The target is an AsnC family protein from Tritonibacter multivorans.

Target sequence: MTCLFVQIRCRPGTAYEVADQIVLREIHSELYSTSGDYDLLMKLYVPEGADIGRFINDNLLNIEGIERTYTTQTYKAF

Starting nanobody, numbered sequentially along the chain: QVQLQESGGGLVQAGGSLRLSCAASGSISYILGMGWYRQAPGKQREFVAISIGRVLYDAGSVKGRFTISRDNAKNTVYLQMNSLEPEDTAVYYCNVFYLEEDYWGQGTQVTVSA

Modelled complex:
Amino acid sequence: MTCLFVQIRCRPGTAYEVADQIVLREIHSELYSTSGDYDLLMKLYVPEGADIGRFINDNLLNIEGIERTYTTQTYKAF
Amino acid sequence: QVQLQESGGGLVQAGGSLRLSCAASGSISYILGMGWYRQAPGKQREFVAISIGRVLYDAGSVKGRFTISRDNAKNTVYLQMNSLEPEDTAVYYCNVFYLEEDYWGQGTQVTVSA
Repeated sequence: MTCLFVQIRCRPGTAYEVADQIVLREIHSELYSTSGDYDLLMKLYVPEGADIGRFINDNLLNIEGIERTYTTQTYKAF
Repeated sequence: QVQLQESGGGLVQAGGSLRLSCAASGSISYILGMGWYRQAPGKQREFVAISIGRVLYDAGSVKGRFTISRDNAKNTVYLQMNSLEPEDTAVYYCNVFYLEEDYWGQGTQVTVSA
């Protein structure tokens, strides 16, 4: 499994509902509300060799209220 | 520790079906990921399908022919393989992702004859 961090910007007033949809899907390892330009920070794992862009598109971006995501792929945990 | 028991492999004619099972046991709470990879002779191991939480995700190469399902009460993942072709011949490995670590089964041989 490969570890990703996804920052999620939501339409004003929708961050709570977006977080609930993520929790219902149980795809996250960790999920936090955050300050700054993004509303949520999610840690998740995807299969080795997966098309990350397709995975995010099919399983995250279909949630009502998401305006933008920013994905950071990790290489090694220390 | 997680122990994996795979079953359901074997020999089948082209167009046939098989159902693979993998049961996880041990001192286990919530398993985030359960799925399948395969390795054909002379090729690298490739992703087949996985359940991550409630999301099911499969490789495009098996779309429409293979169906993954999961029974959380039994900590068991299933792979229903339909319309099998000789190119599906491989060792199929159960993969479990638990507490941020990958666990692998010993593999089960699937052989599809023409």

All structures and changes in binding described here are computed predictions, not laboratory measurements.

## Phenylalanine 97 to tryptophan

We begin in the binder's CDR3, where Phe97 rests against the target's Met1 and Tyr45. With tryptophan there, computed binding goes down, so the starting design remains our template, the best design so far. The larger ring reaches the same partners, but binder Asp102 stops packing against Met1, which suggests crowding.

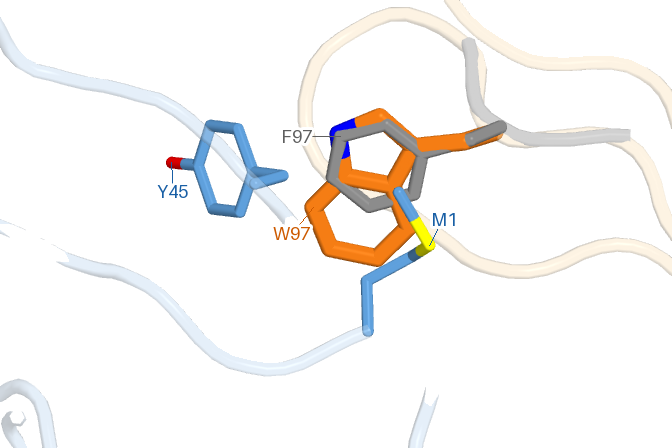
Phenylalanine 97 to tryptophan beside Met1 and Tyr45, with the old side chain gray, the new one orange and target residues blue. Throughout, dashed lines are the polar contacts of just the one model drawn; the text goes by what most predictions agree on, which may be fewer bonds.

## Tyrosine 57 to leucine

In CDR2, Tyr57 leans on Phe55 in a target helix. Leucine leaves predicted binding about level, and we keep the template. It still meets Phe55, so an aliphatic side chain seems adequate, although binder Ile52 loses that partner and binder Tyr37 loses its hydrogen bond to the target's Glu48 backbone.

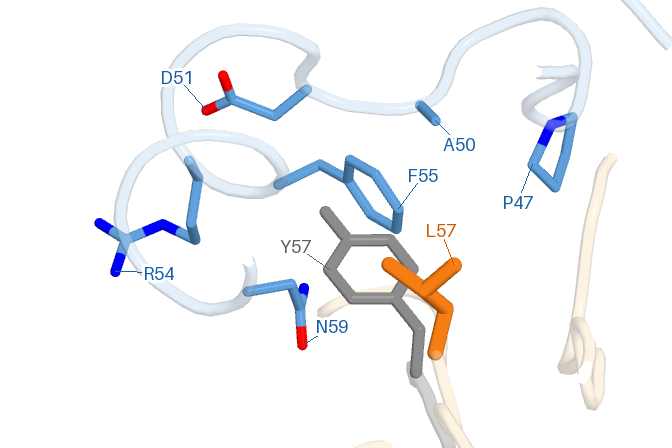
Tyrosine 57 to leucine, with the target's Ala50, Asp51, Arg54 and Phe55.

## Tyrosine 30 to leucine

Tyr30, in CDR1, hydrogen-bonds to Glu26 in a target loop. The leucine variant performs much like the template in silico and is set aside. Leucine makes no lasting contact with the target, so that hydrogen bond apparently contributes little.

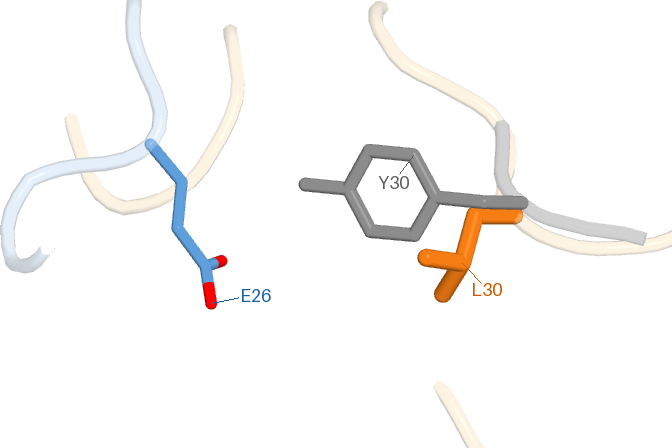
Tyrosine 30 to leucine, near the target's Glu26.

## Glycine 53 to leucine

Gly53, in CDR2, only brushes the target's Arg25 and Glu26. Given leucine here, the nanobody is predicted to bind more weakly, and glycine stays.

Leucine merely grazes the target's Glu26 and His28. Binder Leu32 and Phe47 gain packing, but binder Tyr30 loses its hydrogen bond, Ile52 leaves target Phe55, and the backbone hydrogen bond between binder Arg54 and target Arg25 disappears. The loop probably needs glycine's small size or flexibility to sit properly.

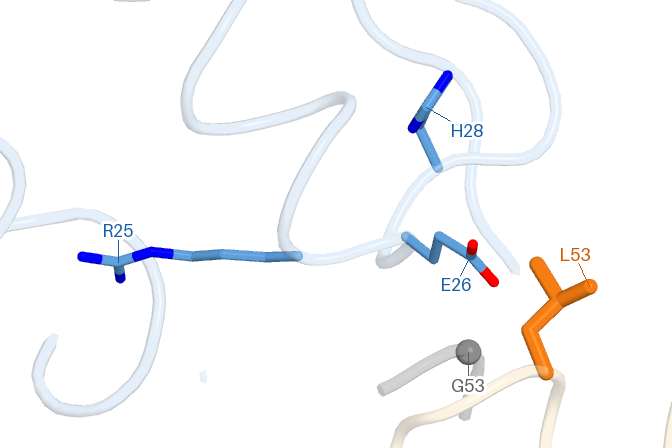
Glycine 53 to leucine, with the target's Arg25, Glu26 and His28.

## Tyrosine 30 to valine

We return to binder Tyr30 and its hydrogen bond with target Glu26. Valine makes no appreciable difference to computed binding, so the template stands. Like leucine, it finds no steady partner, as we might expect of a hydrocarbon beside a carboxylate.

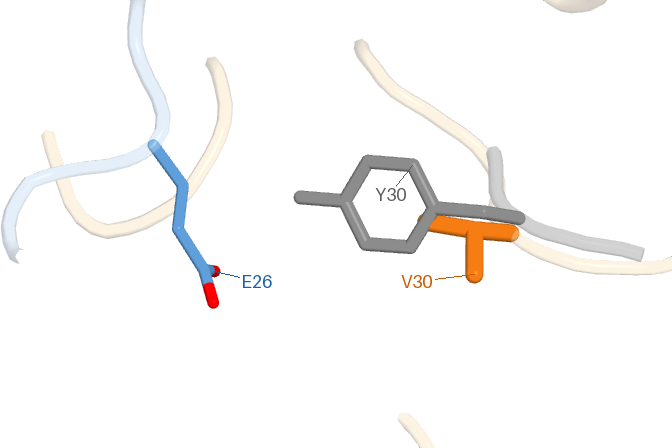
Valine in place of tyrosine 30, near the target's Glu26.

## Isoleucine 52 to histidine

Ile52, in CDR2, sits against the target's Met1 and Phe55. The predicted effect of histidine is neutral, and we retain isoleucine. Histidine packs against target Ile27 instead and hydrogen-bonds to the Tyr45 backbone, perhaps exchanging one set of contacts for another of similar worth.

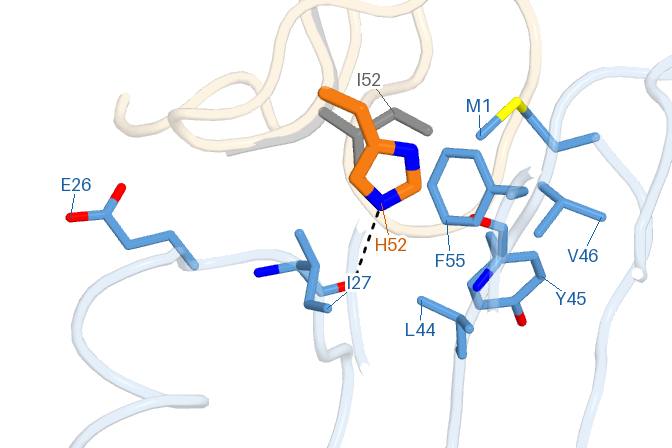
Isoleucine 52 to histidine, among the target's Met1, Ile27, Tyr45 and Phe55.

## Tyrosine 30 to lysine

Now lysine replaces binder Tyr30, the hydrogen-bond partner of target Glu26. Computed binding goes up, and this variant becomes the template.

Lys30 forms a salt bridge with Glu26, and binder Tyr57 picks up packing against target Ala50. Since leucine and valine changed little, the gain likely comes from placing a positive charge beside the acid.

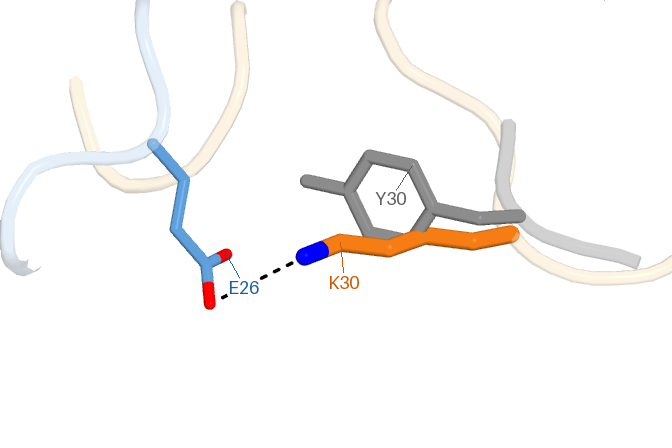
Tyrosine 30 to lysine, with the target's Glu26.

## Phenylalanine 97 to tyrosine

This substitution adds a hydroxyl to the binder ring that lies against the target's Met1 and Tyr45. The variant is a far poorer predicted binder and is dropped.

Tyrosine keeps both partners, but binder Glu100 no longer packs against Tyr45, nor Asp102 against Met1. The site may lack room for the hydroxyl, or a hydrogen-bond partner to satisfy it.

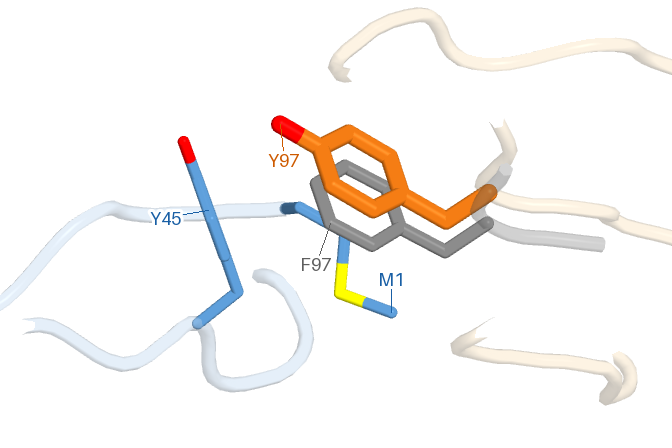
Phenylalanine 97 to tyrosine, beside the target's Met1 and Tyr45.

## Leucine 56 to proline

Leu56, in CDR2, has no persistent contact with the target. Proline leaves computed binding essentially unchanged and is not adopted. It makes no steady contact either. Binder Tyr37 loses its hydrogen bond, and Ile52 and Asp102 stop packing against target Met1, so the contacts don't explain the level result.

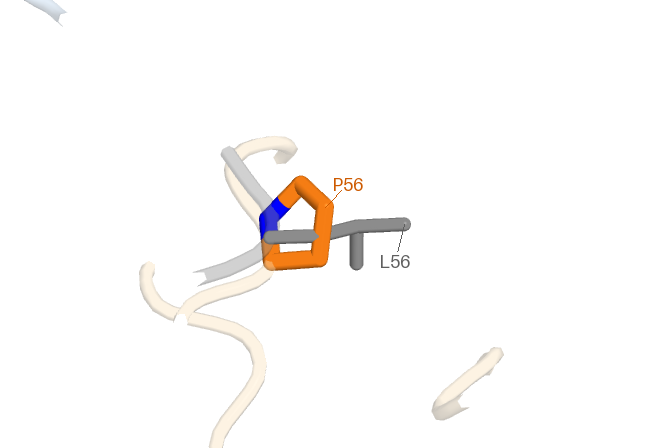
Leucine 56 to proline, with no target residue close enough to draw.

## Tyrosine 57 to phenylalanine

In the current template, binder Tyr57 packs against the target's Ala50, Arg54 and Phe55 and hydrogen-bonds to the Asp51 backbone. With its hydroxyl removed, the nanobody is predicted to bind more tightly, and we carry Phe57 forward alongside Lys30.

The ring keeps target Arg54 and Phe55, while the binder's framework residue Phe47 now meets Ala50. The lost hydrogen bond is evidently dispensable. Leucine only matched tyrosine on the earlier template, so a nonpolar aromatic ring may fit this helix best.

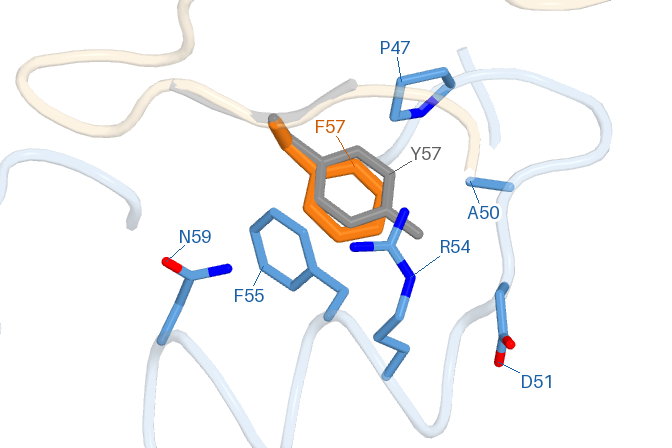
Tyrosine 57 to phenylalanine, with the target's Ala50, Asp51, Arg54 and Phe55.

## Phenylalanine 97 to tryptophan, with Lys30 and Phe57

Binder Phe97 still lies against the target's Met1 and Tyr45 when tryptophan is tried on this template. The variant underperforms badly in silico, and phenylalanine stays.

Tryptophan retains those partners, and CDR2 gains contacts with target Leu24, Val46 and Phe55. However, binder Tyr37 loses Glu48, Phe47 loses Ala50, and Ile50 loses Met1. Such scattered changes suggest that the extra bulk shifts the whole nanobody.

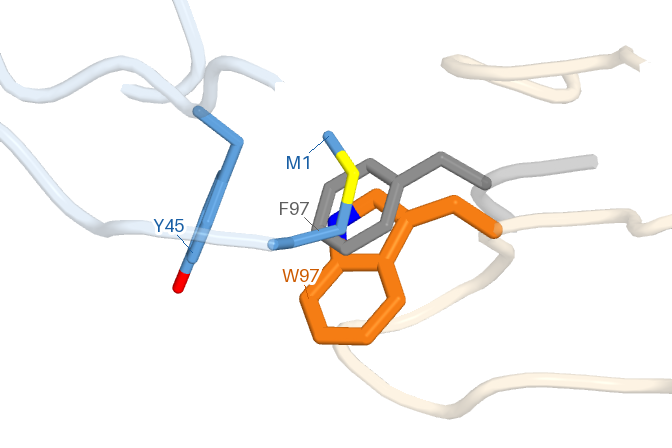
Tryptophan in place of phenylalanine 97, beside the target's Met1 and Tyr45.

## Leucine 32 to lysine

Leu32, in CDR1, makes only glancing contact with the target's Glu26 and His28. The predicted effect of lysine is positive, and Lys32 joins the template. Its amino group hydrogen-bonds to the backbone of both residues. A polar side chain probably suits this loop's exposed backbone better than a greasy one.

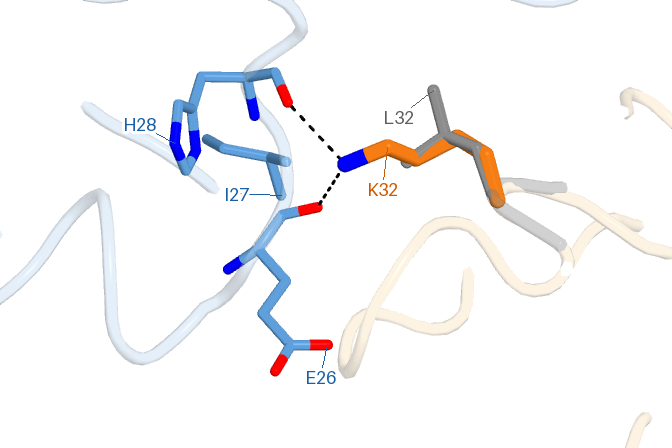
Leucine 32 to lysine, along the target's Glu26, Ile27 and His28.

## Lysine 32 to histidine

Next, histidine replaces binder Lys32, which hydrogen-bonds to the backbone of the target's Glu26 and His28. Computed binding holds roughly steady, and we keep lysine.

Histidine only skims target residues 26 to 28. That qualifies our reading of lysine: its hydrogen bonds seem not to be essential, and exchanging leucine for something polar may matter more.

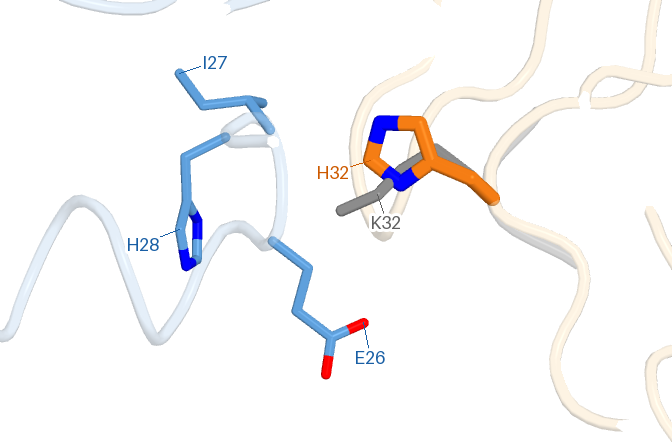
Lysine 32 to histidine, along the target's Glu26, Ile27 and His28.

## Phenylalanine 97 to tyrosine, with Lys30, Lys32 and Phe57

Here tyrosine again replaces binder Phe97 against the target's Met1 and Tyr45. Computed binding goes down sharply, and the template stands.

The ring keeps its partners, but binder Ile52 loses Met1, and Glu100 loses a hydrogen bond to target Ser29. Glu100 also moves away from the like-charged target Glu30, yet any relief is insufficient. Both larger rings disturb neighbouring contacts on every template tried, pointing to a snug site.

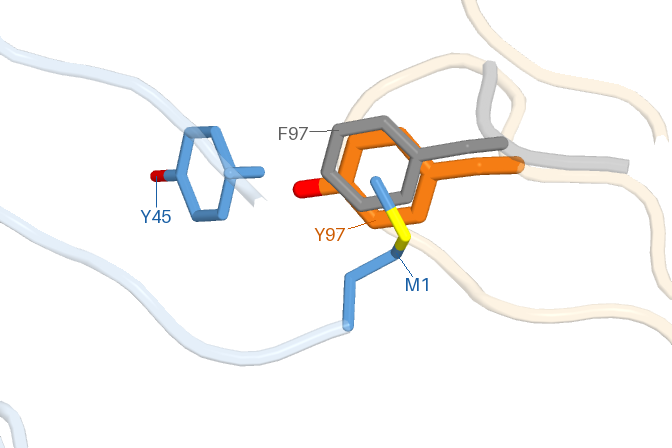
Tyrosine in place of phenylalanine 97, with the target's Met1 and Tyr45.

## Arginine 54 to serine

The binder's own Arg54, in CDR2, packs against target Arg25 and Glu26, forms a salt bridge with Glu26, and shares a backbone-to-backbone hydrogen bond with Arg25. Serine gives a comparable predicted binder, and arginine is retained.

The packing and salt bridge vanish, but the backbone bond survives, and serine adds its own hydrogen bond to the Arg25 backbone. This may compensate, or the salt bridge may matter little with Lys30 already paired to Glu26.

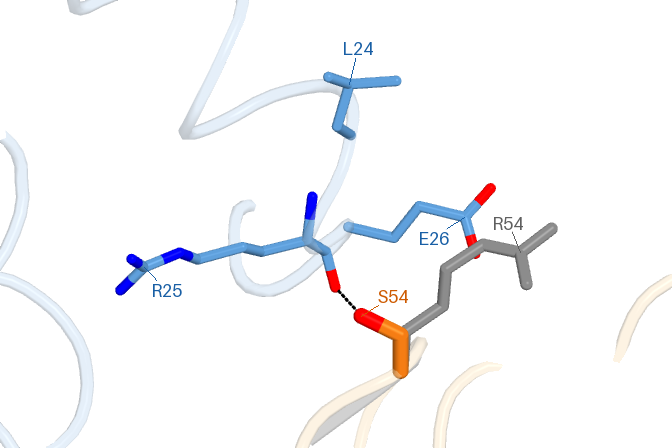
Binder arginine 54 to serine, with the target's Leu24, Arg25 and Glu26.

## Glutamate 101 to arginine

Glu101, in CDR3, has no stable partner on the target. Reversing its charge has no clear predicted effect, so the template is unchanged. Binder Tyr37 gains packing against target Pro47, but arginine itself stays unengaged, presumably too far away for its charge to count.

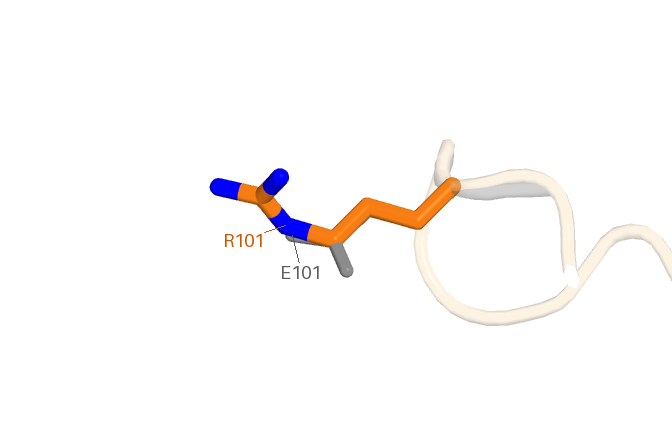
Glutamate 101 to arginine, with no target residue near enough to show.

## What this target wants

The best design carries three substitutions: tyrosine 30 to lysine, leucine 32 to lysine and tyrosine 57 to phenylalanine. It is a far better predicted binder than the starting nanobody, and its interface is modelled with confidence.

Final sequence: QVQLQESGGGLVQAGGSLRLSCAASGSISKIKGMGWYRQAPGKQREFVAISIGRVLFDAGSVKGRFTISRDNAKNTVYLQMNSLEPEDTAVYYCNVFYLEEDYWGQGTQVTVSA

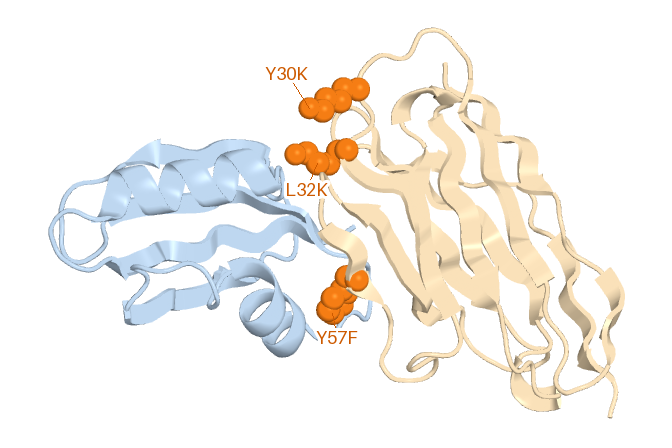
The whole final complex, with the target pale blue, the binder pale orange and the side chains that differ from the start as orange spheres.

The predictions favor polar side chains facing the target's loop from Glu26 to His28: a positive charge at binder position 30, and lysine or histidine at 32. Against the target helix bearing Arg54 and Phe55, they favor phenylalanine at 57. Against Met1 and Tyr45, they strongly favor keeping phenylalanine at 97.

Around these, binder Phe47, Ile50, Ile52 and Val55 supply nonpolar packing, and the backbone at 54 pairs with target Arg25. Binder Tyr37, Glu100 and Asp102 make polar contacts with target Glu48, Lys43 and Met1, respectively. Of these supporting positions, only 52 and 54 were varied, and they tolerate histidine and serine. The substitutions tried at 56 and 101, away from the target, offer nothing.

The predictions argue against a larger or hydroxylated ring at 97 and a bulky replacement for Gly53, where added size appears to unsettle the neighbouring contacts.